User: The surface this nanobody covers is a patch of helices and adjoining loops on an anti-sigma factor antagonist from Bacillaceae.

Target: MEEFVKVTKKRDGNVCTIYIDGFLDYSTIDPFTEEIISIEESVQQVIIDCSELEFIDSTGIGAIINLLHVSREKKFQIQLDGMNEAVKDLFQTIGLFEIMKSFNEGGN

Starting nanobody: QLQLVESGGGLVQAGGSMRLSCAASGSFSSYSDGWHRQAPGKQRELVAAILFGETTYDDSVKGRFTISRDNTKNTVYLQMNSLKVEDTAVYYCARIPLDRDNYAYWGQGTQVTVSS

How does the binder sit there?

Model: Every structure and binding outcome here comes from computation rather than experiment. Numbering runs sequentially along each chain, not by an antibody scheme.

In the binder's CDR2, Leu51 lies against target Ile61, Ile94, Leu96 and Ile99, and Glu54 hydrogen-bonds to target His69. CDR3 reaches target Ile56, Ser58 and Leu90, while the framework meets target Thr93 and Lys101. Each mutant is compared with the baseline, the best design so far.

User: Does Ser30Asp/Thr56Val confer improved recognition of the target?

Model: No; predicted recognition is essentially unaffected, and the baseline stays. In CDR1, Asp30 rests against target Ser58, which serine only grazes. In CDR2, Val56 keeps threonine's contacts with target Glu98 and Ile99 but loses Gly95. Valine and threonine are similar in size, which may limit the effect.

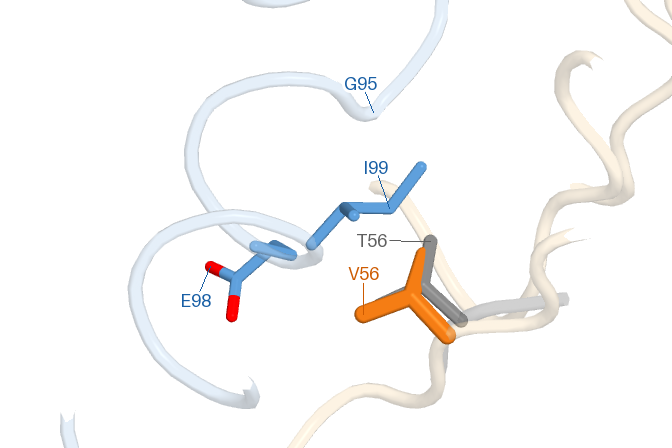
Thr56Val beside target Gly95, Glu98 and Ile99, with the old side chain gray, the new one orange and target residues blue. Throughout, dashed lines are the polar contacts of just the one model drawn; the text goes by what most predictions agree on, which may be fewer bonds.

User: Is Glu54Asp/Ile96Arg a neutral change as far as binding goes?

Model: No, it is predicted to be severely detrimental. In the baseline, Glu54 meets target His69 and Ile99, and CDR3's Ile96 lies on target Thr93 and Ile94. The mutant cannot be placed reliably, so its contacts are unknown. A long, charged arginine may suit that spot poorly, but this pair alone cannot assign blame.

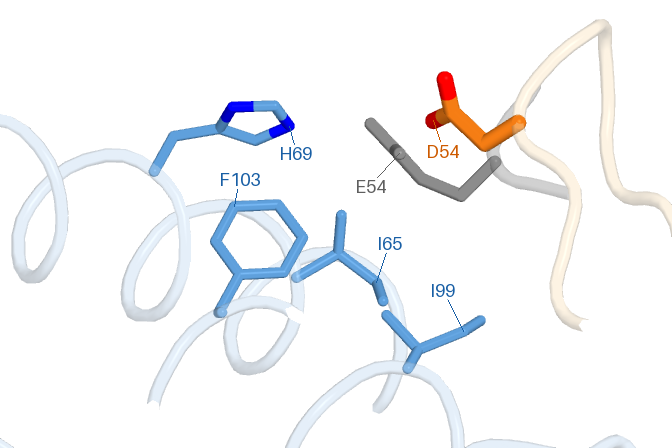
Glu54Asp laid onto the earlier design's pose, near target Ile65, His69, Ile99 and Phe103.

User: Help me understand the effect of Leu51Phe/Asn102Met on target recognition.

Model: Predicted recognition looks essentially the same, so neither is kept. Phe51 retains target Ile61 and adds Ile65, but gives up Ile94, Leu96 and Ile99. In CDR3, Met102 trades a hydrogen bond to the target's Ile56 backbone for broader nonpolar contact with Phe55, Ile56, Ala86, Val87 and Leu90. Gains and losses may cancel.

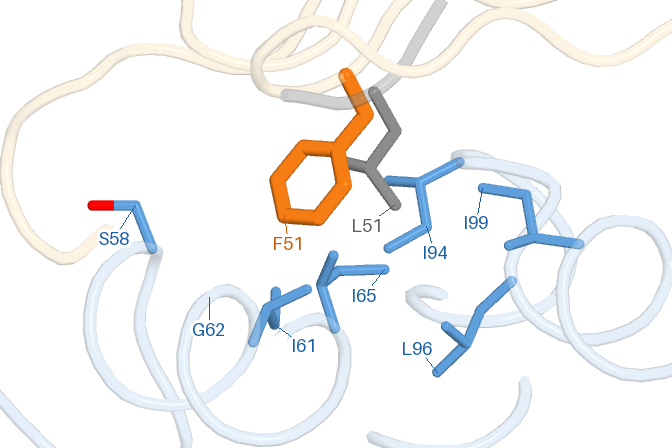
Leu51Phe among target Ile61, Ile65, Ile94, Leu96 and Ile99.

User: Label the Asp58Thr mutant as gain, loss or neutral for binding.

Model: Neutral, as modelled. Asp58, in the binder's CDR2, sits near the likewise negative target Glu98. Threonine removes that pairing but forms no lasting contact, suggesting the repulsion costs little.

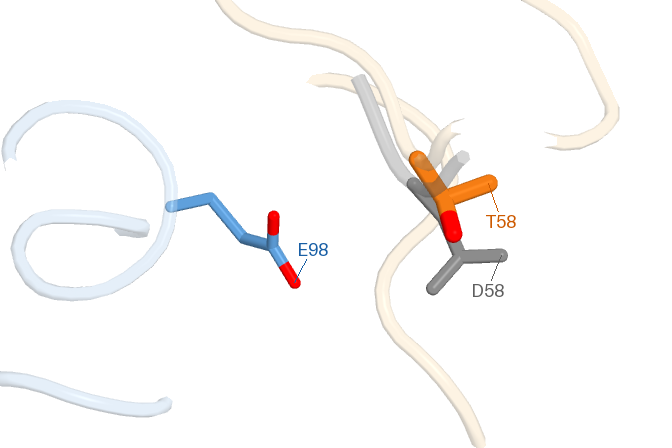
Asp58Thr near target Glu98.

User: Quick question: does Tyr57Trp make the nanobody bind better?

Model: No, predicted binding stays about the same. Either ring at this CDR2 position only brushes target Glu98, so the larger one apparently finds nothing more to cover.

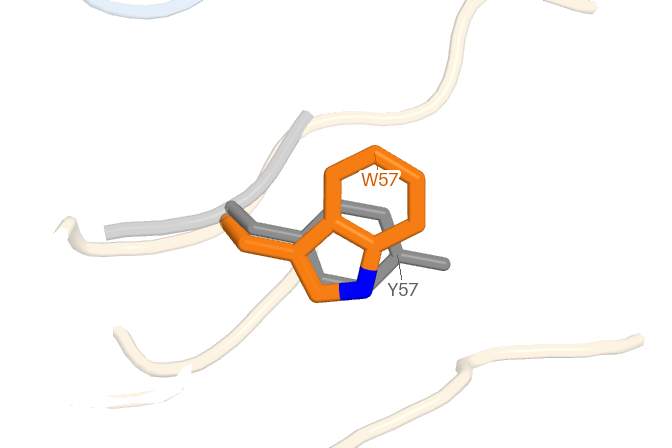
Tyr57Trp, with no target residue close enough to draw.

User: Does Glu54Asp alone confer improved recognition?

Model: No; computed recognition is about unchanged. The shorter aspartate keeps the charge but loses the hydrogen bond to target His69 and only skims Ile99. That bond seems dispensable here, which points to Ile96Arg, alone or in combination, as the source of the earlier large loss.

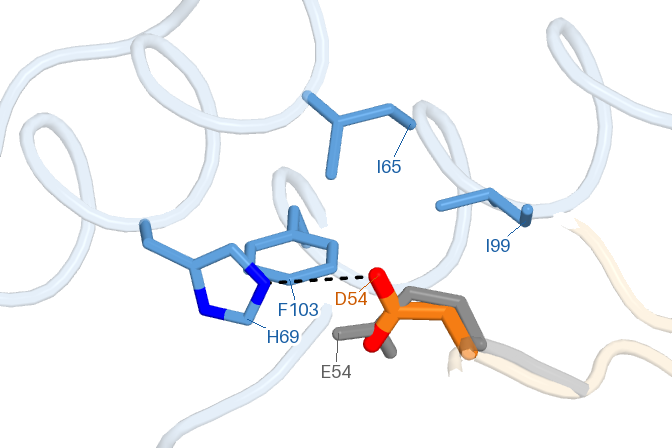
Glu54Asp beside target Ile65, His69, Ile99 and Phe103.

User: Is Thr56Ala neutral as far as binding goes?

Model: No, it is predicted to be beneficial, and it becomes the baseline. Ala56 still touches target Glu98 and Ile99 while losing Gly95, and binder Ser32 gains a hydrogen bond to the target's Ile94 backbone. A smaller side chain may let the surfaces settle together in a way that branched threonine and valine do not.

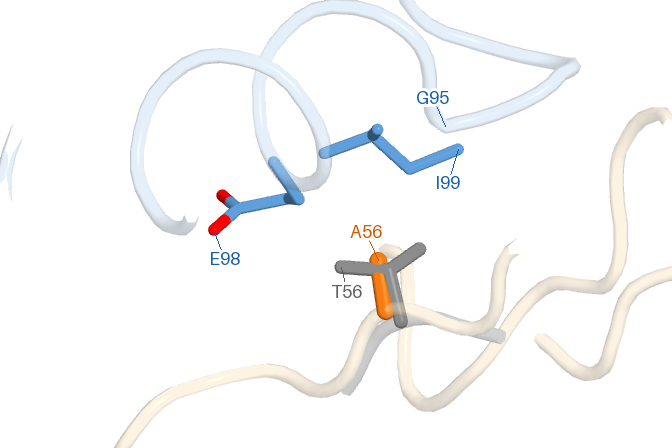
Thr56Ala beside target Gly95, Glu98 and Ile99.

User: How does Ala49Tyr affect recognition of the target?

Model: Predicted recognition suffers. Ala49 in CDR2 hardly reaches target Ile94 and Gly95, whereas tyrosine presses on Gly95, Glu98 and Ile99. Some contacts appear elsewhere, but binder Ser32 loses its hydrogen bond and CDR3 loses packing against target Thr93 and Ser58. The bulky ring probably shifts the binder's seating.

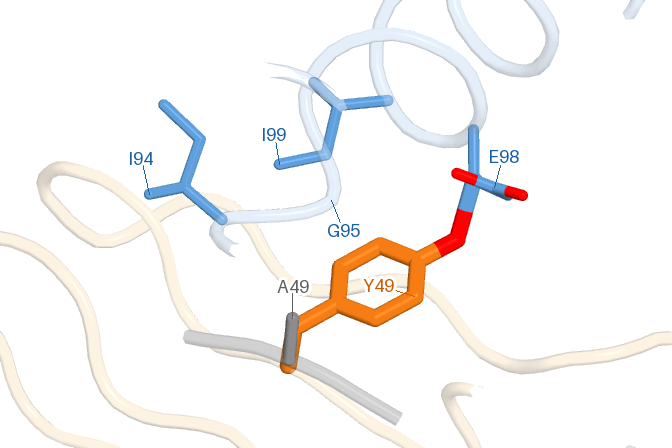
Ala49Tyr near target Ile94, Gly95, Glu98 and Ile99.

User: Label Arg100Phe as a gain, a loss or neutral.

Model: Neutral in the prediction. Arginine and phenylalanine at this CDR3 position both just graze target Phe55, probably too lightly for their different chemistry to matter.

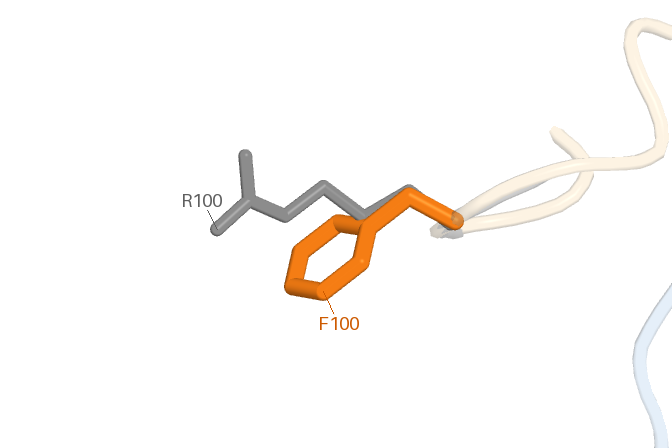
Arg100Phe, with no target residue near enough to show.

User: Does Ala56Tyr/Asn102Phe make it bind better?

Model: No, it is expected to bind far worse, and no dependable pose emerges. Tyrosine may crowd target Glu98 and Ile99 where alanine fits, and phenylalanine's side chain cannot replace asparagine's hydrogen bond to the target's Ile56 backbone. Either or both could be responsible.

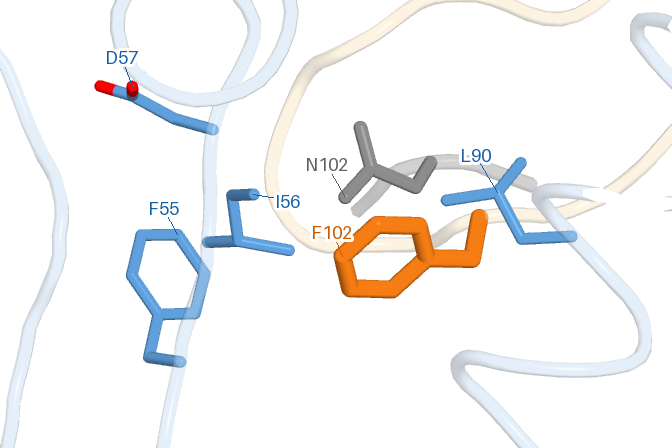
Asn102Phe near target Phe55, Ile56, Asp57 and Leu90.

User: Does Leu51Phe by itself improve recognition?

Model: No, predicted recognition worsens. The ring keeps target Ile61, Ile94 and Ile99 and adds Ile65, but loses Leu96. Branched leucine may fit this nonpolar cluster better than a flat ring. Met102 might have compensated in the earlier pair, though the baseline also differs.

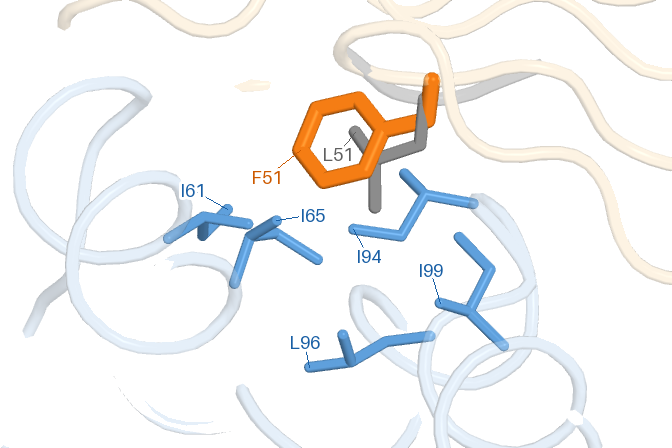
Leu51Phe amid target Ile61, Ile65, Ile94, Leu96 and Ile99.

User: Is Leu51Asn/Tyr57Thr a neutral change?

Model: No, it is strongly detrimental to predicted binding. Asn51 hydrogen-bonds to the target's Ile94 backbone and keeps Ile99, but gives up packing against Ile61, Ile94 and Leu96. Binder Thr57 makes no stable contact, and Ser32 loses its hydrogen bond. A polar bond seems a poor exchange for leucine's hydrophobic fit, although Thr57 may contribute to the loss.

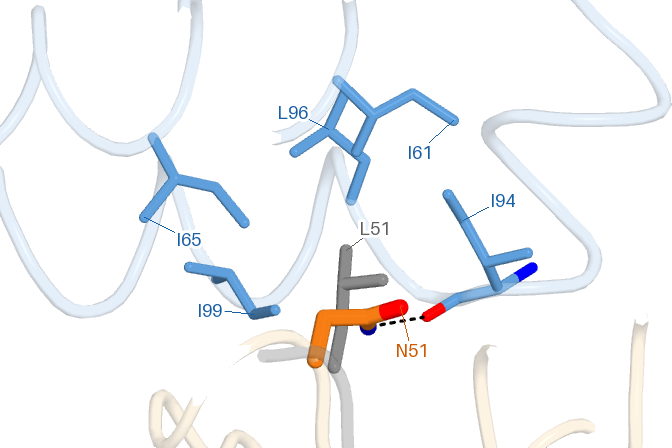
Leu51Asn among target Ile61, Ile65, Ile94, Leu96 and Ile99.

User: I wonder what Leu51Asn/Asn102Tyr does to recognition.

Model: Modelled recognition suffers. Asn51 makes the same trade, and binder Ser32 again loses its bond. Tyr102 preserves the hydrogen bond to target Ile56 and the contact with Leu90, and adds Phe55. Asn51, shared by both mutants, is the likelier culprit, though neither isolates it.

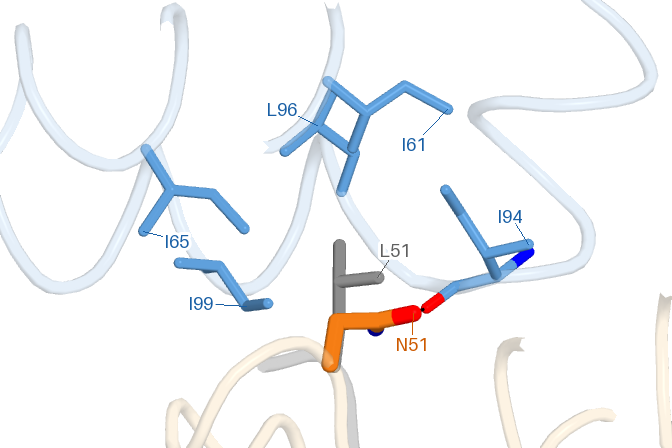
Leu51Asn facing target Ile61, Ile65, Ile94, Leu96 and Ile99.

User: Is Phe52Ala a gain, a loss or neutral?

Model: Neutral, by prediction. Phe52 in CDR2 covers target Ser58, Ile61 and Gly62, while alanine merely brushes Ile65. Binder Ala56 picks up target Gly95, and binder Ser32 loses its hydrogen bond. The contacts do not explain why removing the ring costs so little.

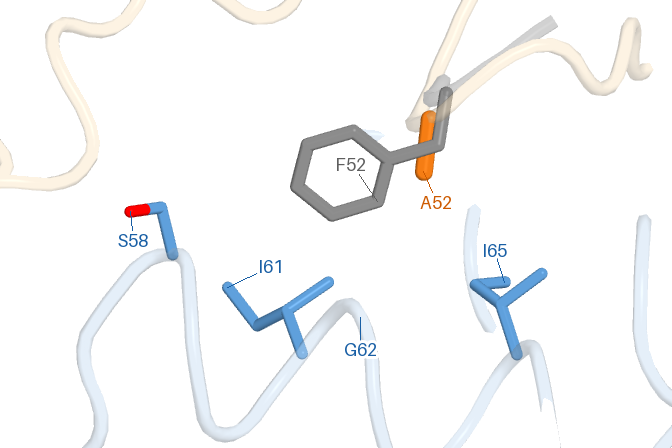
Phe52Ala beside target Ser58, Ile61, Gly62 and Ile65.

User: Quick question: does Phe52Leu/Thr55Val make it bind better?

Model: Yes, predicted binding goes up, and both join Thr56Ala in the baseline. Leu52 keeps target Ile61 and exchanges Ser58 and Gly62 for Ile65, which binder Leu51 and Glu54 now also reach. Val55 in CDR2 loses threonine's faint touch on target Ile99, and binder Ser32 loses its bond. Better coverage of nonpolar Ile65 is a plausible reason, but neither substitution can be credited alone.

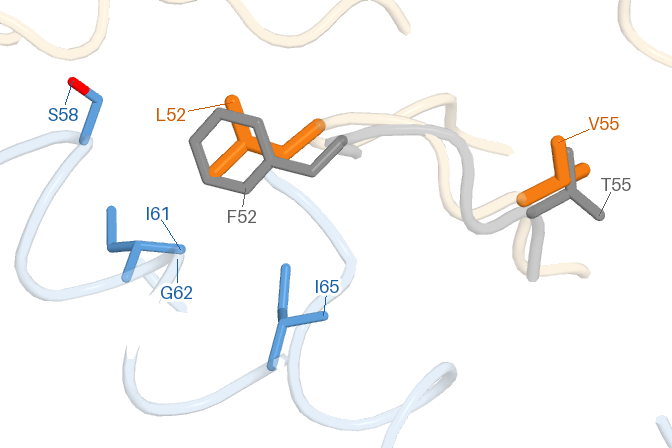
Phe52Leu/Thr55Val with target Ser58, Ile61, Gly62 and Ile65.

User: Does Ser30Val confer improved recognition?

Model: No; predicted recognition hardly moves. Valine sits more firmly against target Ser58, while binder Leu98 loses target Ile61. As with aspartate earlier, extra contact from this position brings no evident benefit.

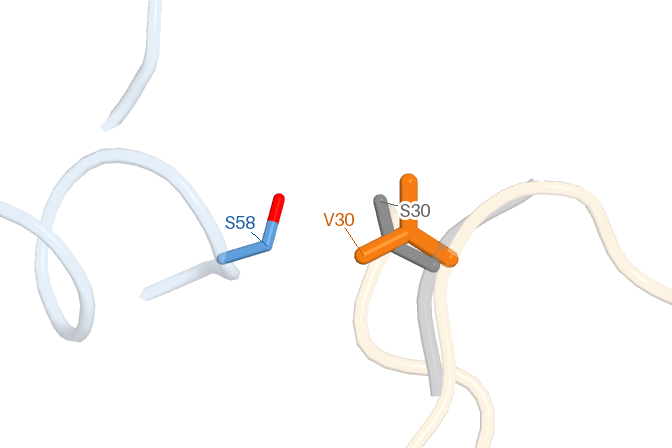
Ser30Val beside target Ser58.

User: Is Tyr31Phe neutral for binding?

Model: No, it is computed to be beneficial and enters the baseline. Tyr31 in CDR1 has no consistent contact, but phenylalanine settles onto target Ser58 and Ile61. Dropping the hydroxyl may let the ring approach this partly nonpolar surface. Framework Leu46 also gains target Gly95. CDR3 loosens meanwhile: its Ile96 leaves target Thr93 and Ile94, and its Leu98 loses a backbone hydrogen bond with target Ser58.

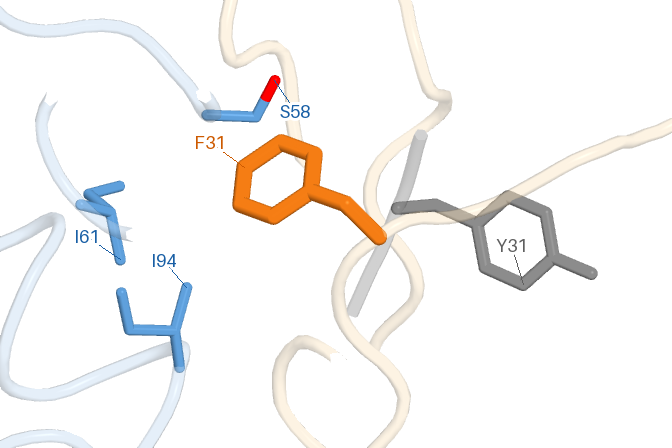
Tyr31Phe near target Ser58, Ile61 and Ile94.

User: What is the effect of Leu52Gln on recognition?

Model: Recognition is predicted to suffer. Glutamine hydrogen-bonds to the target's Ser58 backbone and keeps Ile65 but loses Ile61, and binder Glu54 slips off target Ile65. Since alanine is tolerated in an earlier baseline without touching Ile61, the cost may lie in placing a polar amide beside nonpolar side chains.

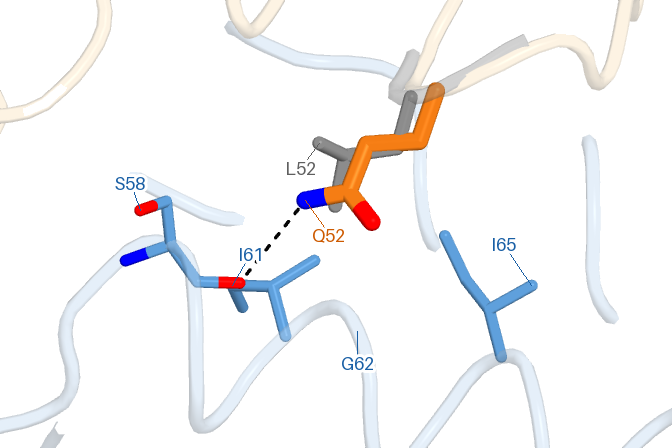
Leu52Gln beside target Ser58, Ile61, Gly62 and Ile65.

User: Label Glu54Leu as gain, loss or neutral.

Model: A predicted loss. Leucine retains target Ile65 and Ile99 but loses Phe103 and the hydrogen bond to His69. Among other shifts, binder Phe31 comes off target Ser58 and Ile61. Aspartate also lacks the His69 bond without a penalty, so the missing negative charge or the wider rearrangement is a likelier cause.

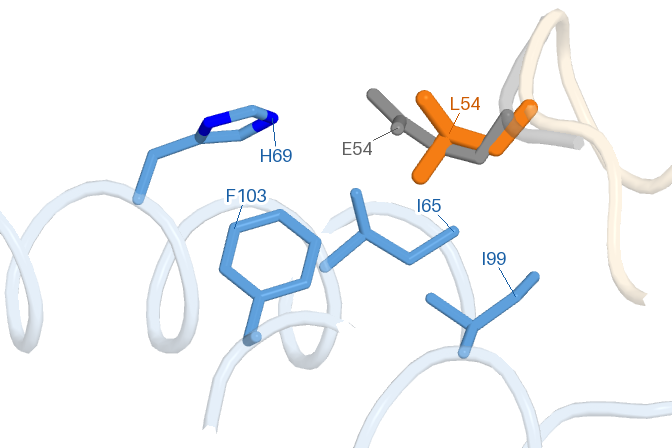
Glu54Leu beside target Ile65, His69, Ile99 and Phe103.

User: Which design ranks highest, and what does this target want from a binder?

Model: The best carries Tyr31Phe/Phe52Leu/Thr55Val/Thr56Ala. It is predicted to bind far better than the start, with a confidently modelled interface.

Its sequence: QLQLVESGGGLVQAGGSMRLSCAASGSFSSFSDGWHRQAPGKQRELVAAILLGEVAYDDSVKGRFTISRDNTKNTVYLQMNSLKVEDTAVYYCARIPLDRDNYAYWGQGTQVTVSS

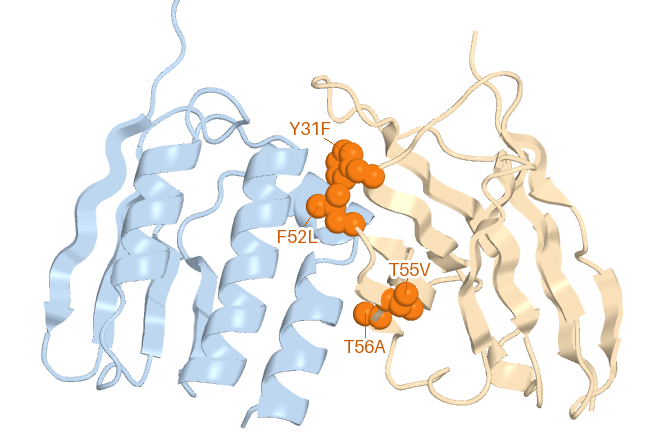
The whole final complex, with the target pale blue, the binder pale orange and side chains that differ from the start as orange spheres.

The predictions favor well-fitted nonpolar side chains over target Ile61, Ile65, Ile94, Leu96 and Ile99. On the binder, that means leucine at 51, phenylalanine at 31, and leucine at 52, which comes paired with valine at 55. They also favor a small residue at binder position 56, against target Glu98 and Ile99, and an acidic one at 54, near target His69.

Around this core, binder Asn102 hydrogen-bonds to the target's Ile56 backbone, framework His36 and Trp106 hold target Thr93, and framework Asp59 and Lys62 form salt bridges with target Lys101 and Glu105, respectively. No mutant isolates the worth of these contacts. The substitutions at binder positions 30 and 58, like Tyr57Trp and Arg100Phe, make little predicted difference.

The predictions disfavor tyrosine at binder position 49, phenylalanine at 51 and leucine at 54. Arginine at 96 and tyrosine at 56 are suspect on the evidence of paired substitutions only. Glutamine at 52, and probably asparagine at 51, are also best avoided: on this hydrophobic patch, a new hydrogen bond does not appear to repay the loss of a nonpolar side chain.